Our target was the ferrous iron transporter FeoA domain-containing protein from Pyrodictium occultum, possibly just one domain of it.

Here is its sequence: MVDEILRRPDPSGRYVIVVRRTSTSWEELKKLLKGYGLEVEEAGDVVILRTRSRRIAREVALQALKMGILDSG

And here is the starting design, an 87-residue minibinder: EPEINYRFRLVDGKLELIKGEVSNEEIKEIVRKDAEKLEKEFRKKDIWGYTRKEVKLKDGRLFIAYFPSYELKGKHRINIYVRVRKQ

In silico complex, binder last:
């Protein structure tokens, strides 16, 4: 999943990461991501994260995967 | 007033329900049409995308859908996240 997220940005130049919105794991990730300039949209039981930085997208996706909340589709 | 959430996936023309129970054919039909249209557009333009759509259902509820797409072995995988709620 991480490789797929990082393969190509969308036409707006952004990488898209989707995480599952649990009360504890998302709150932990949100704290870690302060200051990263991510675009955040809370979409019900998931959160959609977008960034122009491939480096930040990789870090976010890997951290979400480690925490077990990276949404694989 | 609880929100109802659904999850679908479209790969290689096949729409699958991943999360939720869909008894409403209007919701399923909207998802299928939008996802198939996006898949065709992405292939034609050779792009990957993220699209958000908002629609009012016949019963007055608000349908909001999010369509992040990814490449899977040369094919577009469209992940579809749906929220349905009362206005």
């Amino acid at each position: 999943m991480v490789d797929e997220i990082l393969r190509r940005p969308d036409p707006s130049g952004r990488y898209v990461i989707v995480v599952r919105r649990t009360s504890t794991s998302w709150e932990e990730l949100k704290k870690l991501l302060k200051g990263y300039g991510l675009e955040v949209e809370e979409a019900g039981d998931v959160v959609i994260l977008r960034t122009r930085s491939r480096r930040i997208a990789r870090e976010v996706a890997l951290q979400a995967l480690k925490m077990g909340i990276l949404d694989s589709g | 007033e609880p929100e109802i959430n659904y999850r679908f996936r479209l790969v290689d023309g096949k729409l699958e329900l991943i999360k939720g129970e869909v008894s409403n054919e209007e919701i399923k039909e909207i998802v299928r049409k939008d996802a198939e249209k996006l898949e065709k557009e992405f292939r034609k333009k050779d792009i990957w995308g993220y699209t958000r759509k908002e629609v009012k259902l016949k019963d007055g509820r608000l349908f909001i859908a999010y369509f992040p797409s990814y490449e899977l072995k040369g094919k577009h995988r469209i992940n579809i996240y749906v929220r349905v709620r009362k206005q």

The site on the target combined nonpolar strand residues, including V16, V18, V46 and I48, with charged ones, E41 and R50. A helix contributed E4, I5 and R7, while loops supplied M1, R8 to P11, G44, D45 and D71 to G73.

Every structure and binding effect here was computed, not measured. Each trial made one substitution in the best design so far, which I will call the reference.

## Trial 1: E71→R

We began on the binder's fourth strand, where E71 formed a salt bridge with target R7. The E71→R mutation compromised predicted affinity. The new arginine sat close to target R7, and binder Y50 lost contact with target V16. An attraction had probably become a repulsion.

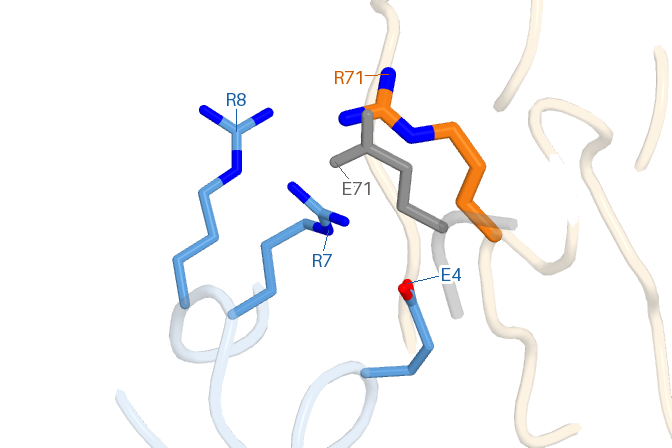
E71→R, with the old side chain gray, the new one orange, and target E4, R7 and R8 blue. Each close-up shows one of several predicted models, with close polar atoms joined by dashes; only those that persist from model to model count as bonds in the text.

## Trial 2: R52→E

On the binder's third strand, R52 paired with the oppositely charged target E41. Under R52→E, predicted affinity went down sharply. The binder could no longer be placed reliably, so we had no new contacts to read, but two facing carboxylates would plausibly repel.

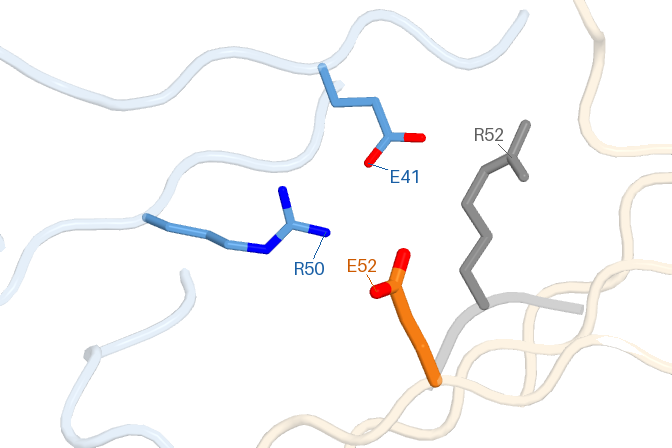
R52→E, with target E41 and R50.

## Trial 3: Y70→F

Binder Y70, on strand four, rested against target M1, E4 and I5 and hydrogen-bonded to the backbone of target V16. Per the model, binding after Y70→F moved downward. Phenylalanine kept only the I5 contact. Since it lacks just the hydroxyl, that group probably helped anchor the ring.

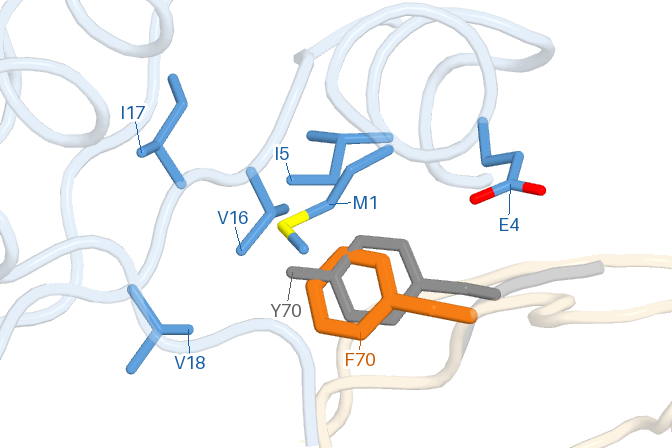
Y70→F, with target M1, E4, I5 and V16 to V18.

## Trial 4: Y81→H

On strand five, binder Y81 lay against target V18, V46 and D71, hydrogen-bonding to that aspartate. Predicted binding after Y81→H was worse than that of the reference. Histidine touched only V46; its smaller, more polar ring apparently could neither cover both valines nor reach the aspartate.

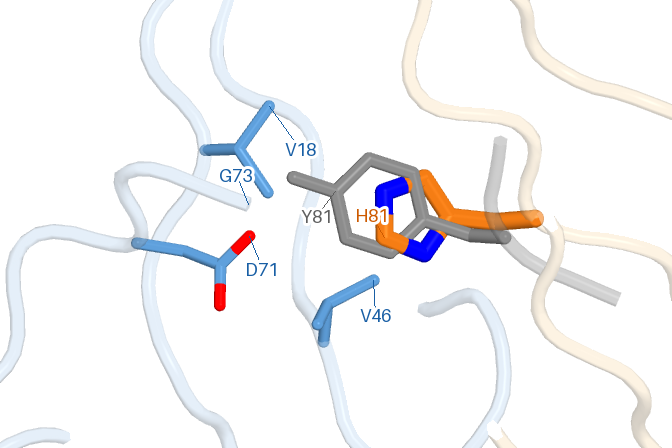
Y81→H, with target V18, V46, D71 and G73.

## Trial 5: D46→R

In a binder loop, D46 made a salt bridge with target R8. The D46→R variant's modelled engagement remained about steady, and the reference stayed. Arginine only grazed R8, while binder L72 picked up target E4. Perhaps that compensated, or perhaps this bridge had contributed little.

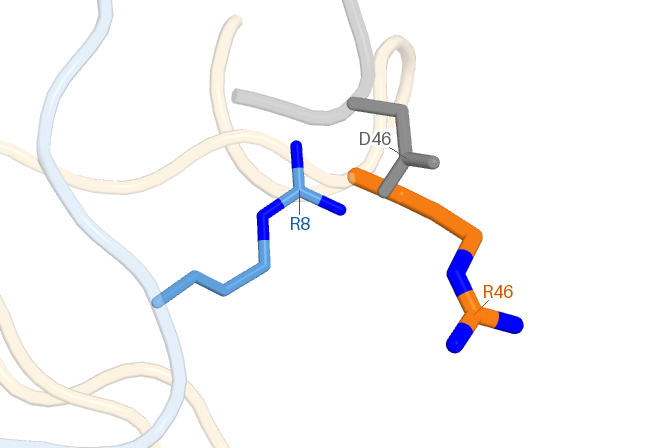
D46→R, with target R8.

## Trial 6: R77→E

Binder R77 reached from strand five to hydrogen-bond with the backbone of target S72. The R77→E mutation reduced computed affinity. Glutamate found no lasting partner, and binder Y50 slipped off target V16. Glutamate cannot donate a hydrogen bond as arginine does, which likely mattered.

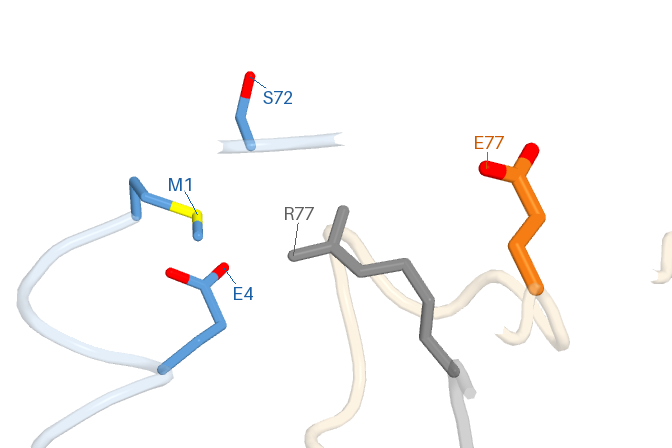
R77→E, with target M1, E4 and S72.

## Trial 7: Y66→H

Back on strand four, binder Y66 covered target E41, A43 and I48. Under Y66→H, predicted affinity held roughly steady, so tyrosine stayed. Histidine kept E41 and I48, though both it and binder R83 lost target A43. New links may have offset this: salt bridges from binder R7 and R83 to target D45 and E41, respectively, and a hydrogen bond from binder N79 to the target S72 backbone.

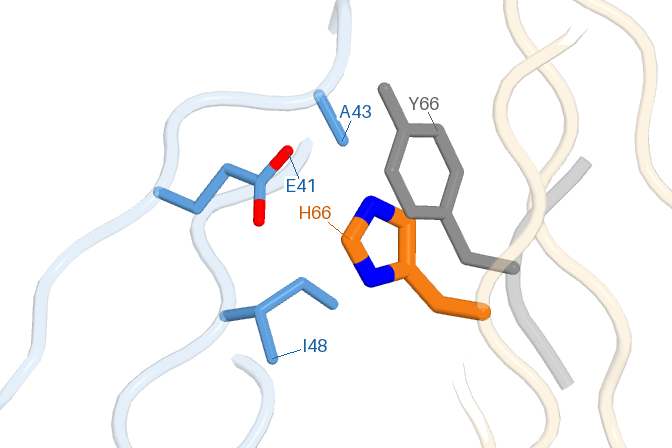
Y66→H, with target E41, A43 and I48.

## Trial 8: W48→N

The bulky W48, in a binder loop, leaned on target R8. Per the model, binding after W48→N moved upward, and this variant became the reference.

Asparagine still rested on R8, but also hydrogen-bonded to the target backbone at I5 and R8. Target E4, meanwhile, gained contact with binder L72 and a hydrogen bond from the binder K73 backbone. A compact amide seemingly suited this stretch of accessible backbone better than a large ring.

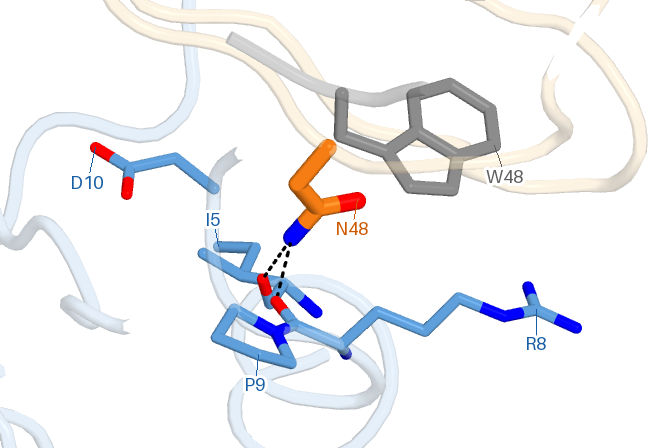
W48→N, with target I5, R8, P9 and D10.

## Trial 9: Y50→N

In the new reference, binder Y50 on strand three spanned target D10, V16, I48 and R50. Computed binding after Y50→N fell below that of the reference. Asparagine hydrogen-bonded to D10 and R50 and still touched V16, but lost I48, and contacts around the target helix rearranged. Its new polar bonds apparently could not replace the ring's broad packing.

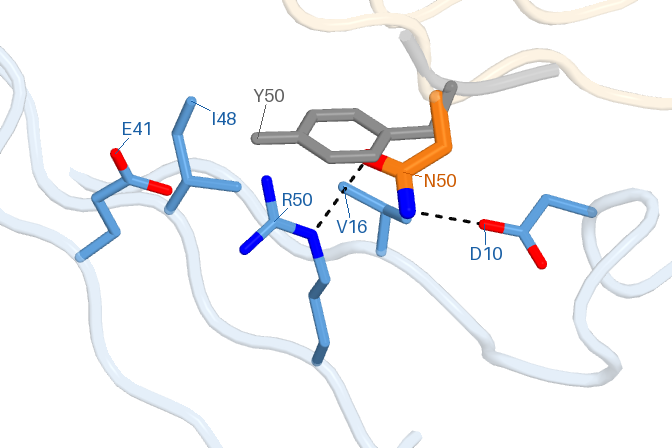
Y50→N, with target D10, V16, E41, I48 and R50.

## Trial 10: N79→T

Binder N79, on strand five, only brushed target S72 and G73. The N79→T variant's predicted engagement remained much the same, and the substitution was not kept. Threonine settled against G73, while binder N48, Y70 and K73 gained or lost contacts elsewhere. Either small polar side chain seemed acceptable here.

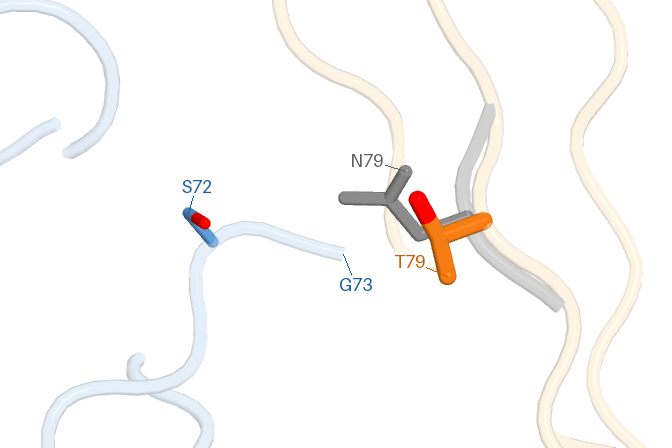
N79→T, with target S72 and G73.

## Trial 11: Y66→F

Binder Y66 now hydrogen-bonded to target E41, besides lying against E41, A43 and I48. The Y66→F mutation spared predicted affinity, leaving the reference unchanged. Phenylalanine preserved the packing without the hydrogen bond, amid some reshuffling elsewhere. Together with the histidine result, this suggested that the hydroxyl was dispensable.

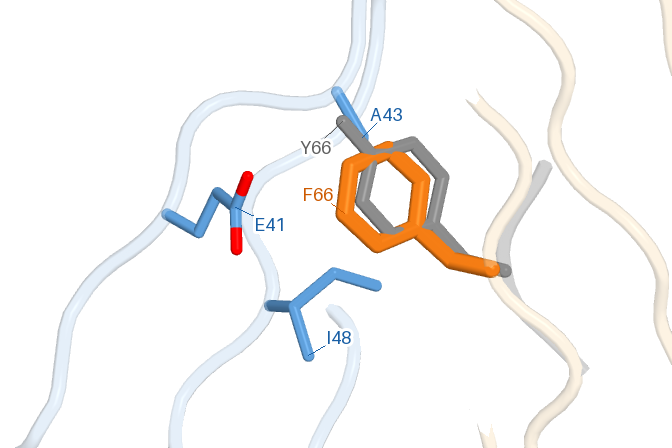
Y66→F, with target E41, A43 and I48.

## Trial 12: N48→G

Recall that binder N48 rested on target R8 and bonded to the target backbone at I5 and R8. Under N48→G, modelled affinity went down. Glycine merely skimmed target R8 to P11, and binder K73 lost its bond to target E4, although binder N79 gained target G73. With both tryptophan and glycine trailing asparagine, the amide's hydrogen bonds probably mattered beyond any relief of bulk.

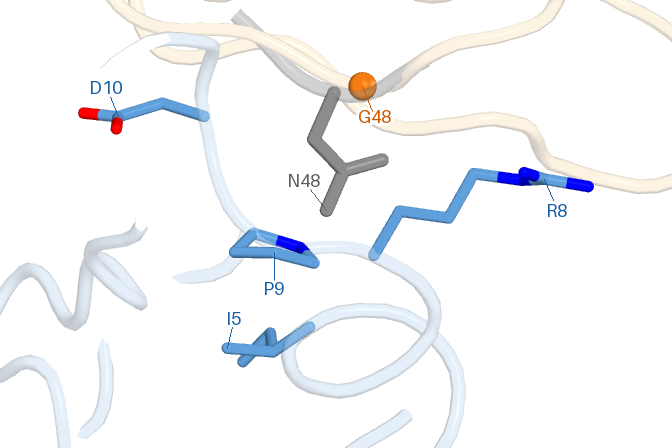
N48→G, with target I5, R8, P9 and D10.

## Trial 13: R77→N

Next, a neutral amide replaced binder R77, the partner of the target S72 backbone. Per the model, binding after R77→N moved steeply downward. Asparagine made no stable target contact, and among other shifts, binder N48 stopped resting on target R8. Since acidic and neutral replacements both lost the S72 bond, arginine's reach, perhaps with its charge, seemed important.

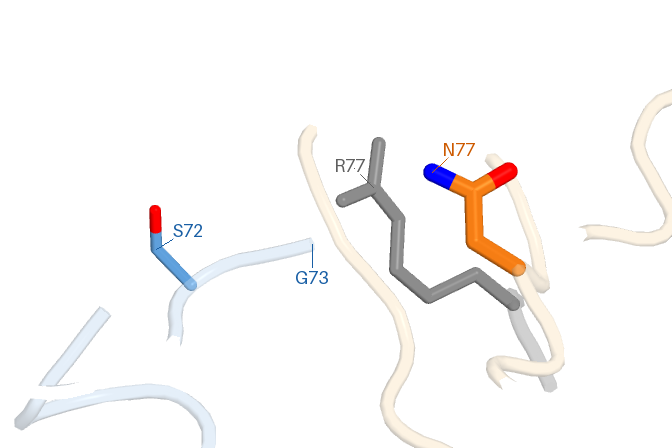
R77→N, with target S72 and G73.

## Trial 14: Y70→E

In this reference, binder Y70 touched target I5 and hydrogen-bonded to the target S72 backbone. Predicted binding after Y70→E was far worse than that of the reference, and no trustworthy arrangement of the complex emerged. Phenylalanine had removed only the hydroxyl; glutamate also removed the ring and presumably brought charge toward the nonpolar I5.

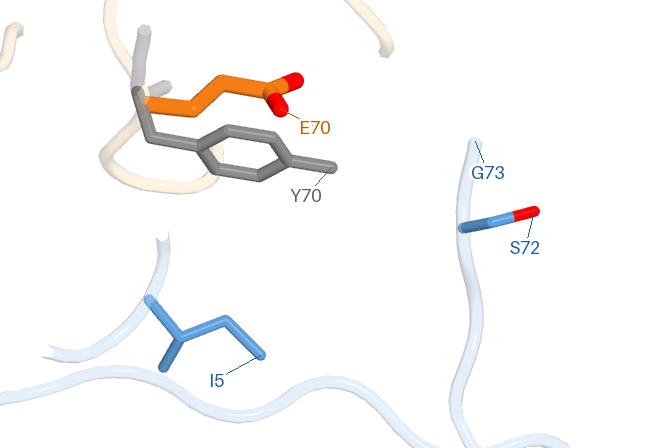
Y70→E, with target I5, S72 and G73.

## Trial 15: E3→L

In a loop near the binder's N-terminus, E3 made only glancing contact with target G44. The E3→L variant's predicted engagement faded. Leucine likewise hardly reached G44, so the local contacts did not explain the result. An indirect shift may have contributed: binder I4 replaced N5 against target D45, and binder R83 left target G44.

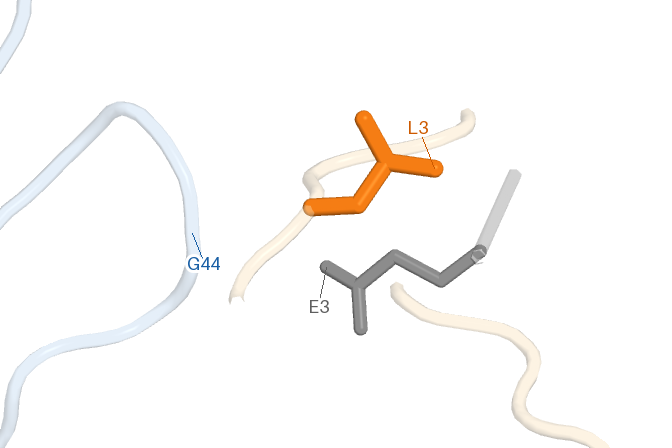
E3→L, with target G44 and the old binder laid onto the new pose.

## Trial 16: L72→I

Binder L72, on strand four, sat against target E4. The L72→I mutation boosted predicted affinity and was carried forward. Isoleucine itself scarcely touched E4. However, binder N48 gained a hydrogen bond to that residue's backbone, and binder Y70 settled against target M1 and E4. The bonds from binder Y70 to target S72 and binder K73 to target E4 disappeared.

Beta-branched isoleucine favors strands and may have steadied this one. But similar rearrangements accompanied neutral and harmful substitutions, so the contacts alone did not explain the gain.

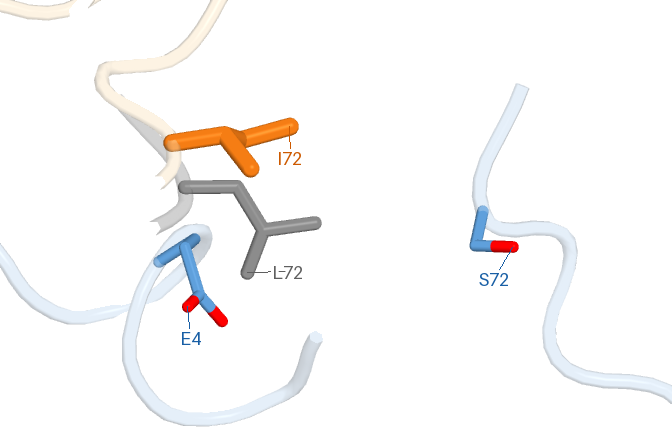
L72→I, with target E4 and S72.

## The resulting design

The overall best carried W48→N and L72→I. Its predicted binding was far better than the starting design's, and its interface was modelled with confidence.

Here is its sequence: EPEINYRFRLVDGKLELIKGEVSNEEIKEIVRKDAEKLEKEFRKKDINGYTRKEVKLKDGRLFIAYFPSYEIKGKHRINIYVRVRKQ

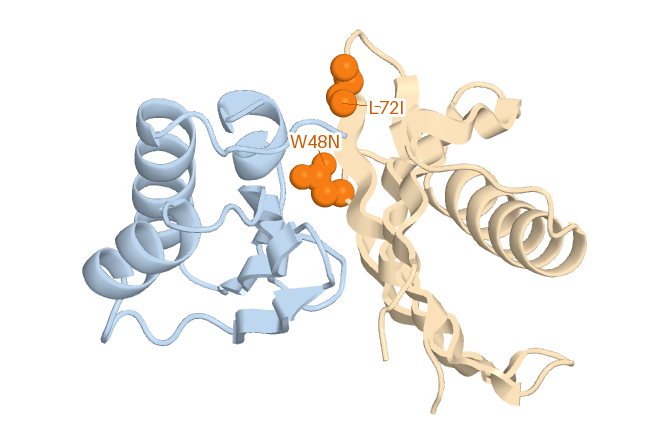
The whole final complex, with the target pale blue, the binder pale orange, and the side chains changed by W48→N and L72→I as orange spheres.

So what did this target want from a binder? The predictions favored tyrosines at binder positions 50, 70 and 81, covering nonpolar target residues, with the latter two also making hydrogen bonds. They favored complementary charges, binder R52 opposite target E41 and binder E71 opposite target R7, and a long arginine at binder position 77 to reach the target S72 backbone. At binder position 48 they preferred a small amide that bonded to the target backbone, and at 72, isoleucine over leucine.

There was some freedom in the binder: position 66 accepted other aromatic rings, 79 accepted threonine, and 46 even tolerated a charge reversal. But the predictions argued against reversing the charges at 52 or 71, shortening 77, replacing those three tyrosines with smaller side chains, putting tryptophan or glycine at 48, or placing leucine at 3.